The target is a pentapeptide repeat protein from Kribbella.

Target sequence: MVLINVDLHGIQLSGSSLQFANLTRSRLEHADLSGANLAHATLAGTHLSGATLTGAGLQYAYLTEADLFRTDLTAANLQGAVLTNACLTEANFETAD

Starting binder sequence: PSEMLEAVLQILAANLAQPEASGTIAFDDDGDSYTIDIKAVEEDGKLSQDVTVSGDDEDVVEMIEEFVKENQ

Predicted starting complex, target first:
């Protein structure tokens, strides 16, 4: 599934299957991705400011240069995720792996 | 179709391809709101998905429902 540079701001995708999705440079500000499966997703340069990723699966996700400003990552699984040059200002990693 | 709706249909198709998948897709498009609820149901050892579509524009809802039928 290829969703490069797509405007998805505010979308609700709780519990959705997004494994291996390519969301490069897409807009997901204030999206609800709680409990979503984003394992192996490409999220390079993705705009996630203010999004909710509580309990999301992000195993081996590629988050290089992603904007995670004020993102809620509580209890997210980030095992093997790549966060090189991501903006993590005010992001919540409480109980994240 | 709008960019949001095209993306939602791709996400929906990916979830319909996984018989165990359950989840909710809700989005706004052109001032209208829509919800797609996917429930995985097991009956006699067979998996199926019950999909409920609702929203403000009935023509859009019918188009999504036809899309679900074609992808099940």
């Amino acid at each position: 599934m290829v969703l490069i540079n797509v405007d998805l701001h505010g979308i609700q995708l709780s519990g959705s299957s997004l494994q291996f999705a390519n969301l490069t440079r897409s807009r997901l500000e204030h999206a609800d991705l709680s409990g979503a499966n984003l394992a192996h997703a490409t999220l390079a340069g993705t705009h996630l400011s203010g999004a909710t990723l509580t309990g999301a699966g992000l195993q081996y996700a590629y988050l290089t240069e992603a904007d995670l400003f004020r993102t809620d990552l509580t209890a997210a699984n980030l095992q093997g995720a790549v966060l090189t040059n991501a903006c993590l200002t005010e992001a919540n990693f409480e109980t994240a792996d | 179709p709008s960019e949001m709706l095209e993306a939602v249909l791709q996400i929906l198709a990916a979830n319909l391809a996984q018989p165990e998948a359950s989840g909710t897709i809700a989005f706004d498009d052109d001032g209208d709101s829509y919800t797609i609820d996917i429930k995985a149901v097991e009956e006699d050892g067979k998996l199926s998905q019950d999909v409920t579509v609702s929203g403000d524009d009935e023509d859009v809802v019918e188009m999504i429902e036809e899309f679900v039928k074609e992808n099940q």

All structures and binding outcomes here come from computed models of the complex, not from measurements.

## Round 1: Met4 and Ala7

In the binder's first helix, Met4 to Phe replaces a side chain resting on target Leu8, and Ala7 to Thr replaces one that grazes target Leu3, Val6 and Leu8. Once both are introduced, predicted binding becomes far weaker. No reliable pose emerges. A rigid ring or a branched side chain may crowd the helix, but the effects cannot be separated. The starting design remains the current lead.

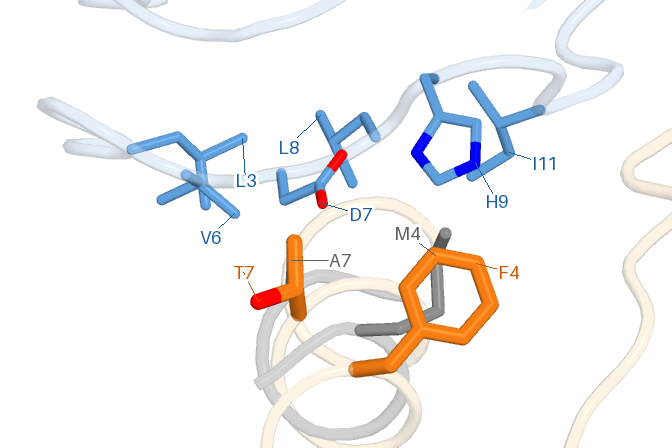
Met4 to Phe and Ala7 to Thr near target Val6, Asp7 and Leu8, with old side chains gray, new ones orange and target residues blue. Here and below, any dashes link polar atoms that lie close in one sampled model; the text follows the consensus of the predictions, so the two can differ.

## Round 2: Glu3

Glu3 to Asp shortens a helix residue that lies against target Val6 and hydrogen-bonds to the backbone of target Asp7. With this substitution, the complex is expected to form much less readily. The binder has no convincing placement, perhaps because this design relies on a backbone bond that Asp cannot reach. Glu3 stays.

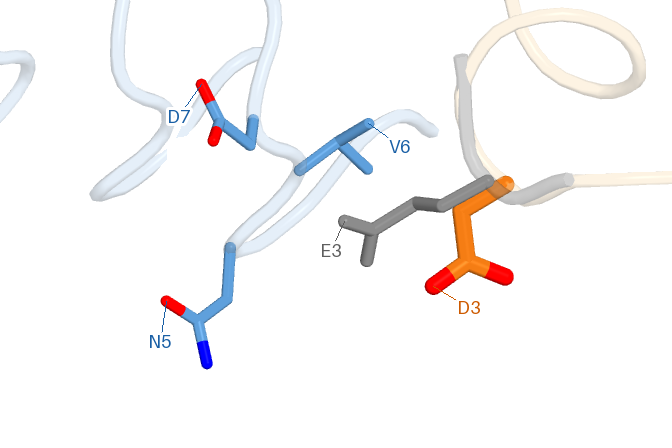
Glu3 to Asp beside target Asn5, Val6 and Asp7.

## Round 3: Gln10 and Ala26

Gln10 to Trp alters a helix residue touching target Met1 and Leu3. Ala26 to Tyr alters a residue in the binder's first strand that rests on target Gln12 and pairs with its backbone. Against the current lead, the variant ranks far lower for predicted binding. Its pose is uncertain, and although either ring could be too bulky, neither can be singled out. Both are dropped.

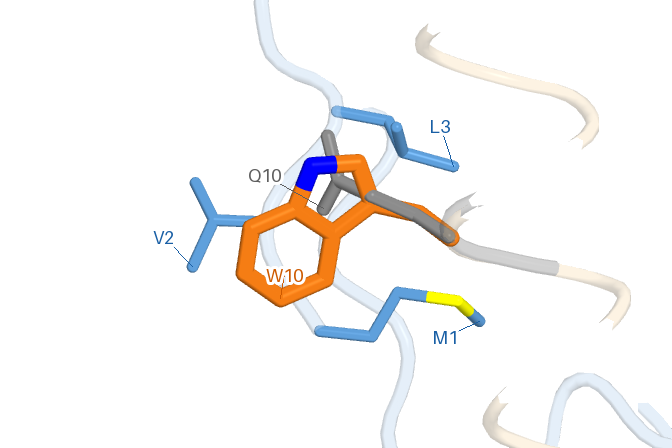
Gln10 to Trp beside target Met1, Val2 and Leu3.

## Round 4: Met4

Met4 to Arg puts a positive charge where the binder leans on target Leu8. Once it is introduced, the design becomes a tighter binder in the model. Arg4 keeps the Leu8 contact, hydrogen-bonds to the backbone of target Asp7 and His9, and forms a salt bridge with Asp7, while binder Glu3 slips off target Val6. Arginine probably suits this spot because its long stem can stand in for methionine while its tip reaches polar partners. This becomes the current lead.

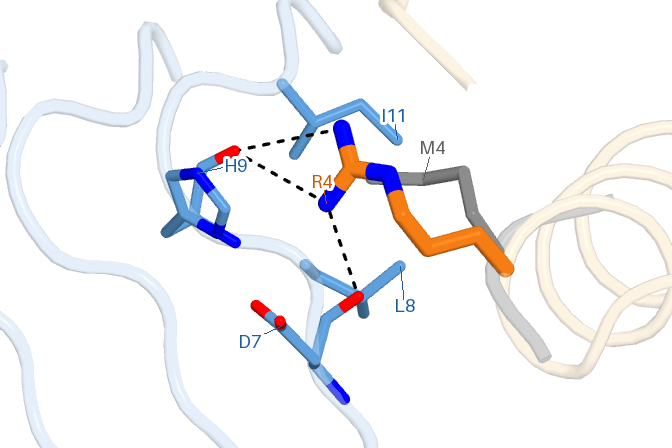
Met4 to Arg among target Asp7, Leu8 and His9.

## Round 5: Ala14 and Asn15

Further along the helix come Ala14 to Ser and Asn15 to Asp. The alanine touches target Met1, and the asparagine lies against target Ser17, bonding to its backbone. If the binder takes both, the complex is predicted to form more readily.

Binder Ser14 and Asp15 now both hydrogen-bond to the Ser17 backbone, and Asp15 also contacts and hydrogen-bonds to target Ser16. Binder Thr24 settles against target Gln12, while binder Ile11 leaves Met1. Small polar groups seem well matched to this serine-rich loop, though the gain belongs to the pair. Both are carried forward.

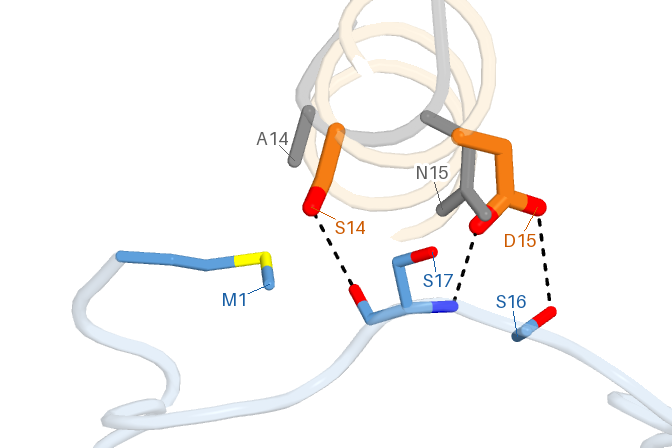
Asn15 to Asp and Ala14 to Ser near target Met1, Ser16 and Ser17.

## Round 6: Arg4 and Asp15

Arg4 to Glu reverses the charge that pairs with target Asp7, at a residue also bonded to the Asp7 and His9 backbone. Asp15 to Val replaces the partner of target Ser16 and Ser17. Compared with the current lead, this variant ranks far lower for computed binding. No dependable pose is found. Glu may repel Asp7, and the valine side chain cannot hydrogen-bond, so either could be responsible. Neither is kept.

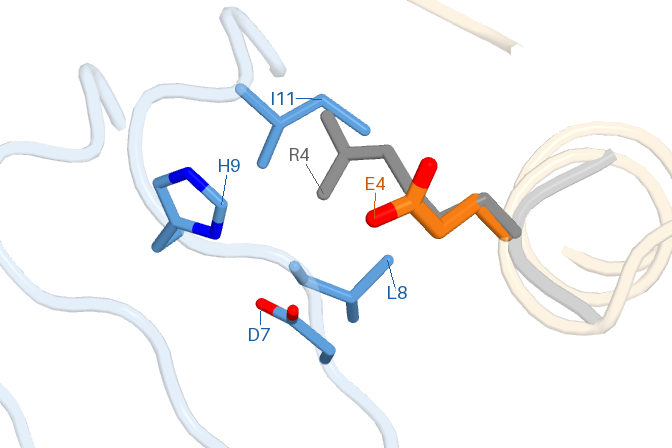
Arg4 to Glu, laid onto the earlier design's pose, near target Asp7, Leu8 and His9.

## Round 7: Arg4 and Asp15

Arg4 to Gln puts a neutral amide opposite target Asp7 and His9, and Asp15 to Phe puts a ring opposite target Ser16 and Ser17. Once these are in place, the design is expected to bind far more weakly. The model again cannot place it with confidence. Since Gln carries no charge, repulsion is not needed for such a drop, and losing the polar anchors may be enough. The current lead stands.

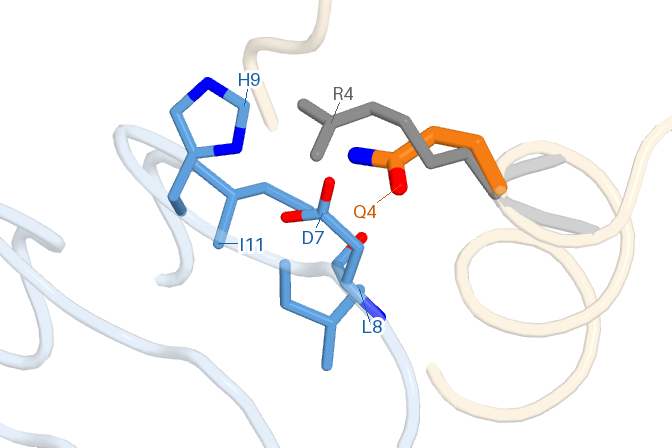
Arg4 to Gln, superimposed on the earlier design's pose, near target Asp7, Leu8 and His9.

## Round 8: Ile11 and Ile25

Binder Ile11 to Met changes the helix residue nestled against target Leu3, Leu13 and Leu18, while Ile25 to Phe enlarges a strand residue on Leu13. With both, the modelled complex forms much less readily.

Met11 keeps those contacts and adds target Met1 and Leu8, and Phe25 still meets Leu13. However, binder Asp15 loses its hydrogen bond to target Ser16, and binder Thr24 leaves target Gln12. The new shapes may fill the hydrophobic center at the expense of the surrounding fit. Both isoleucines stay.

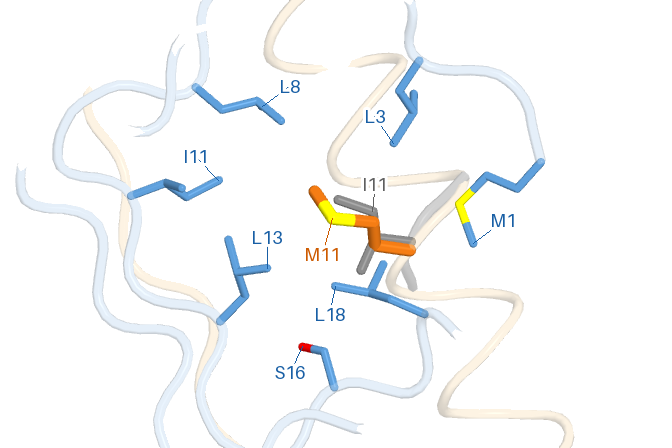
Binder Ile11 to Met among target Met1, Leu3, Leu8, Leu13 and Leu18.

## Round 9: Gly23

Gly23 to Tyr adds a ring in the loop before the binder's first strand, where glycine only brushes target Ser14 and Gly15. Set against the current lead, the variant ranks lower for predicted binding. Tyr23 lies on target Gly15 and Ser16, but neighboring Thr24 loses both its contact with target Gln12 and its backbone hydrogen bond to target Ser14. The ring probably disturbs the strand pairing, and it is not retained.

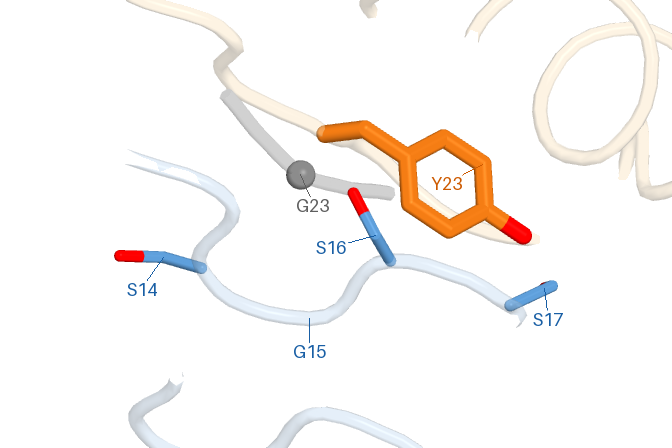
Gly23 to Tyr beside target Ser14, Gly15 and Ser16.

## Round 10: Ser22

Ser22 to Gly trims a loop residue that scarcely reaches target Gly15. Once it is made, predicted binding is neither tighter nor weaker. Gly22 only skims target Ser14 and Gly15, suggesting that the serine contributes little. The current lead is unchanged.

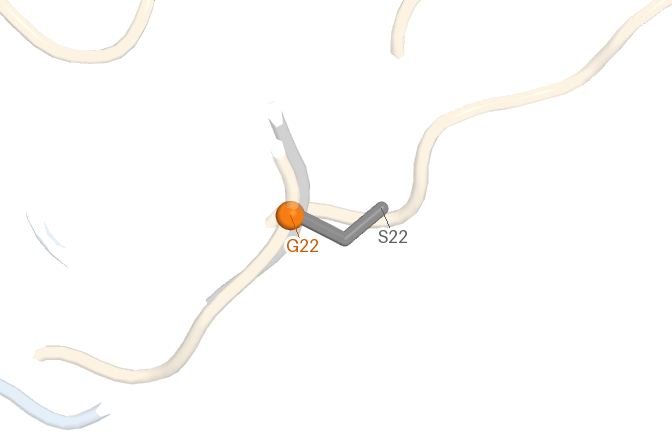
Ser22 to Gly, with no target residue close enough to be drawn.

## Round 11: Arg4 and Ile25

Arg4 to Val shortens the residue bonded to target Asp7 and His9, and Ile25 to Ser shrinks the one covering target Leu13. If the binder undergoes both, the complex is expected to form far less readily. Val4 hardly reaches target Asp7 and Leu8, Ser25 makes only glancing contact with target Gln12, Leu13 and Ser16, and binder Thr24 comes off Gln12. Both a polar anchor and a hydrophobic contact are lost, and either may explain the drop. The pair is discarded.

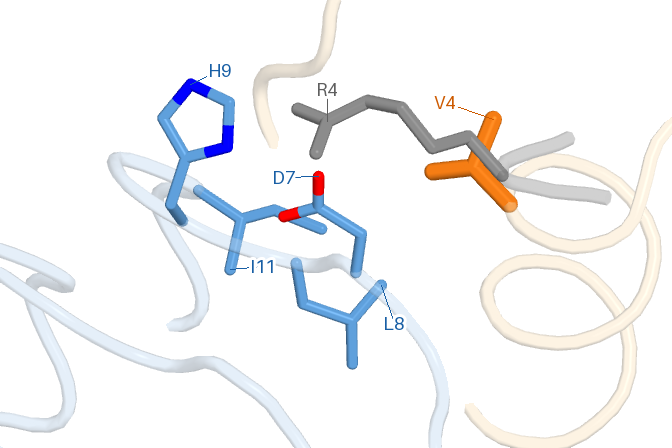
Arg4 to Val near target Asp7, Leu8 and His9.

## Round 12: Ser14

Binder Ser14 to Thr adds a methyl group to a residue hydrogen-bonded to the backbone of target Ser17. Benchmarked against the current lead, it ranks lower for modelled binding. Thr14 rests on Ser17 without making that bond, although binder Ile11 regains target Met1. The branch may keep the hydroxyl from pointing at its partner, so serine stays.

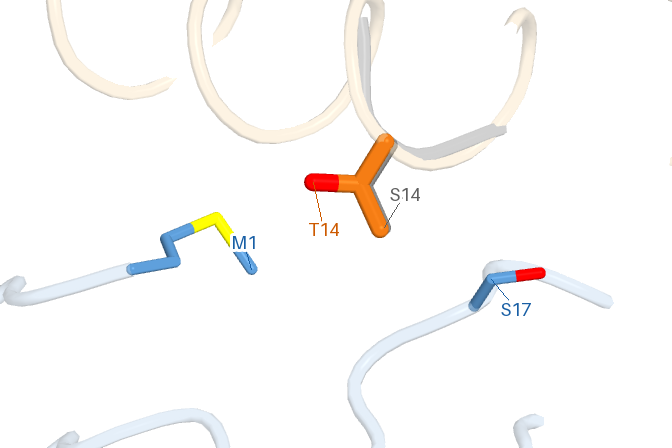
Binder Ser14 to Thr near target Met1 and Ser17.

## Round 13: Glu3

Glu3 to Asp returns, now in a design where Glu3 only grazes target Asn5 and Val6. Once it is introduced, the design is predicted to bind about as tightly as before. Asp3 just brushes Val6. The contrast with round 2 suggests that position 3 matters less now that Arg4 holds the backbone of target Asp7. The current lead keeps Glu3.

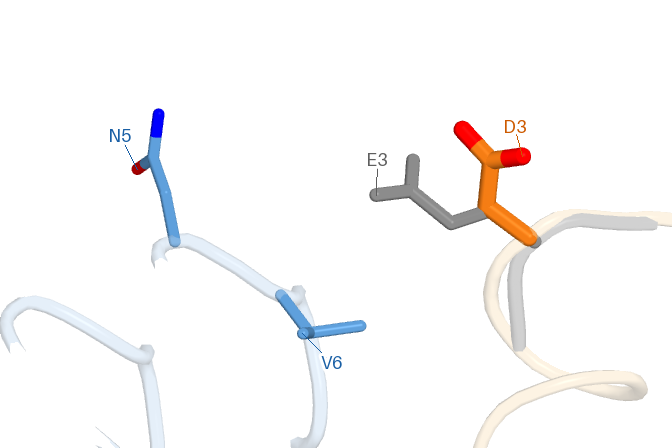
Glu3 to Asp beside target Asn5 and Val6.

## Round 14: Ala21

Ala21 to Gly removes a loop methyl group in faint contact with target Ser17. With this substitution, the computed complex forms about as readily. Gly21 has no lasting contact with the target, and there was apparently little to lose. It is not adopted.

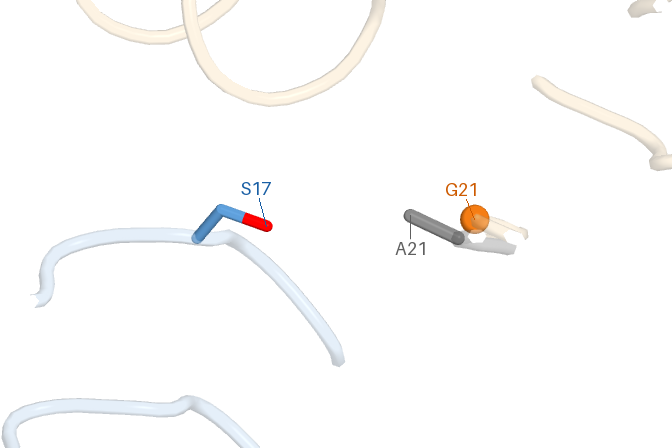
Ala21 to Gly near target Ser17.

## Round 15: Gly23

Gly23 to Pro stiffens the loop where it skims target Ser14 and Gly15. Measured against the current lead in the model, the variant ranks higher for binding. Pro23 sits against Gly15. Binder Thr24 loses its contact with target Gln12, as it did with Tyr23, but this time keeps its backbone bond to target Ser14. A compact ring probably adds contact and steadies the loop without upsetting the strand pairing. This becomes the current lead.

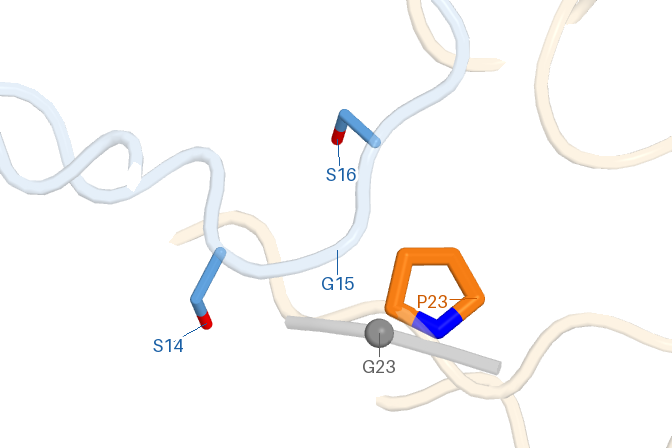
Gly23 to Pro beside target Ser14, Gly15 and Ser16.

## Round 16: Gln10

Gln10 to Ile makes a helix residue lying on target Met1 hydrophobic. Once it is introduced, predicted affinity stays about the same. Ile10 touches target Met1 and Leu3, and binder Ser14 also meets Met1. Why the added contact brings no gain is unclear. Gln10 remains.

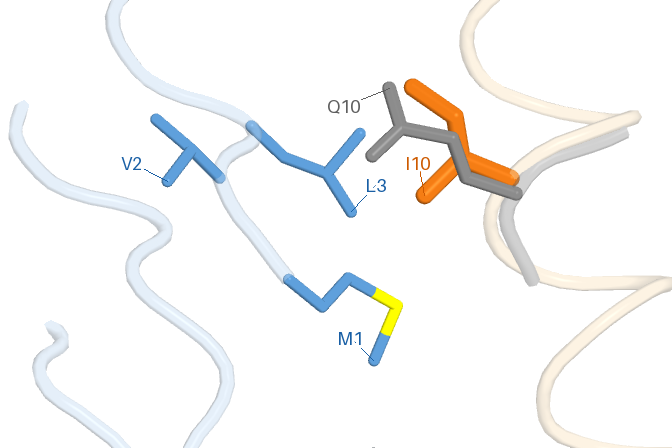
Gln10 to Ile beside target Met1, Val2 and Leu3.

## Round 17: Asp15 and Ala26

Asp15 to Thr changes the residue bonded to target Ser16 and Ser17, and Ala26 to His enlarges the strand residue paired with target Gln12. With both, the complex is predicted to form much less readily.

Thr15 still touches Ser16 and bonds to the Ser17 backbone, but the Ser16 hydrogen bond is gone. His26 preserves alanine's contacts. Binder Glu3 gains contact with target Val6, while binder Ser14 adds a hydrogen bond to Ser17 and binder Gln18 rests against it. The lost bond or the histidine's bulk may matter, but the contacts do not account for so large a drop. Neither substitution is kept.

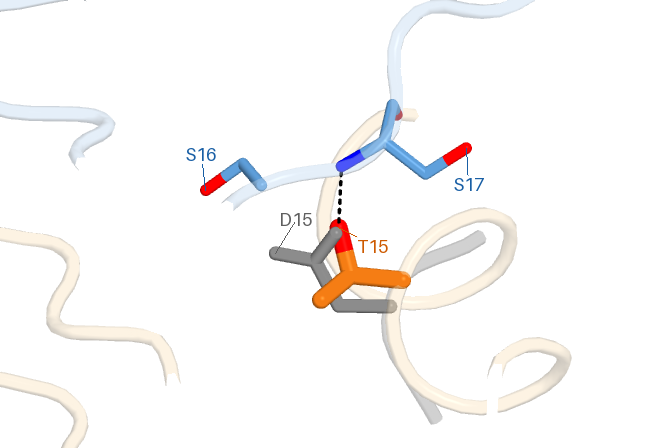
Asp15 to Thr beside target Ser16 and Ser17.

## The final design

The best design is the one from round 15, carrying Met4 to Arg, Ala14 to Ser, Asn15 to Asp and Gly23 to Pro. Its interface is modelled with confidence, and its predicted binding is far better than that of the starting design.

Final sequence: PSERLEAVLQILASDLAQPEASPTIAFDDDGDSYTIDIKAVEEDGKLSQDVTVSGDDEDVVEMIEEFVKENQ

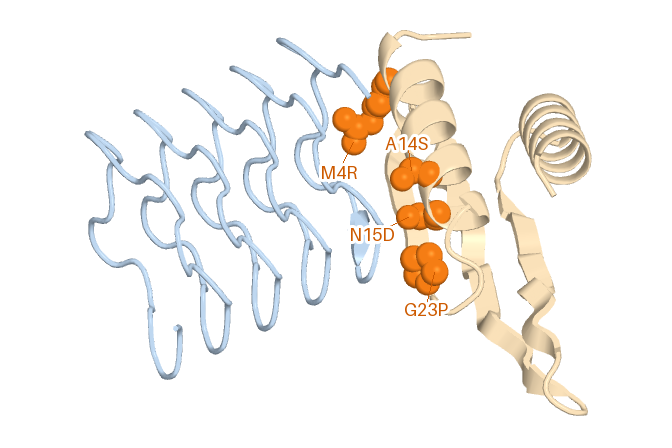
The whole final complex, with the target pale blue, the binder pale orange and side chains that differ from the start as orange spheres.

## What this target wants

The predictions favor a hydrophobic center flanked by polar anchors. In the center, binder Ile11 covers target Leu3, Leu13 and Leu18, binder Ile25 meets target Leu13, and binder Phe27 meets target Ile11. On one side, long, positive Arg4 engages target Asp7, Leu8 and His9. On the other, the binder's small, polar Ser14 and Asp15 hold the target's Ser16 and Ser17 loop. Binder Thr24 and Ala26 pair backbone to backbone with target Ser14 and Gln12, with compact Pro23 at the strand's entrance.

The models disfavor Thr at binder position 14 and Tyr at 23. Replacing Arg4 or Asp15, reshaping the central isoleucines and putting rings at position 26 also look risky, though these were tried only in pairs. Modest substitutions at positions 10, 21 and 22 make little predicted difference, as does shortening Glu3 once the polar anchors are present. Extra contact does not reliably help, particularly when it costs an existing hydrogen bond.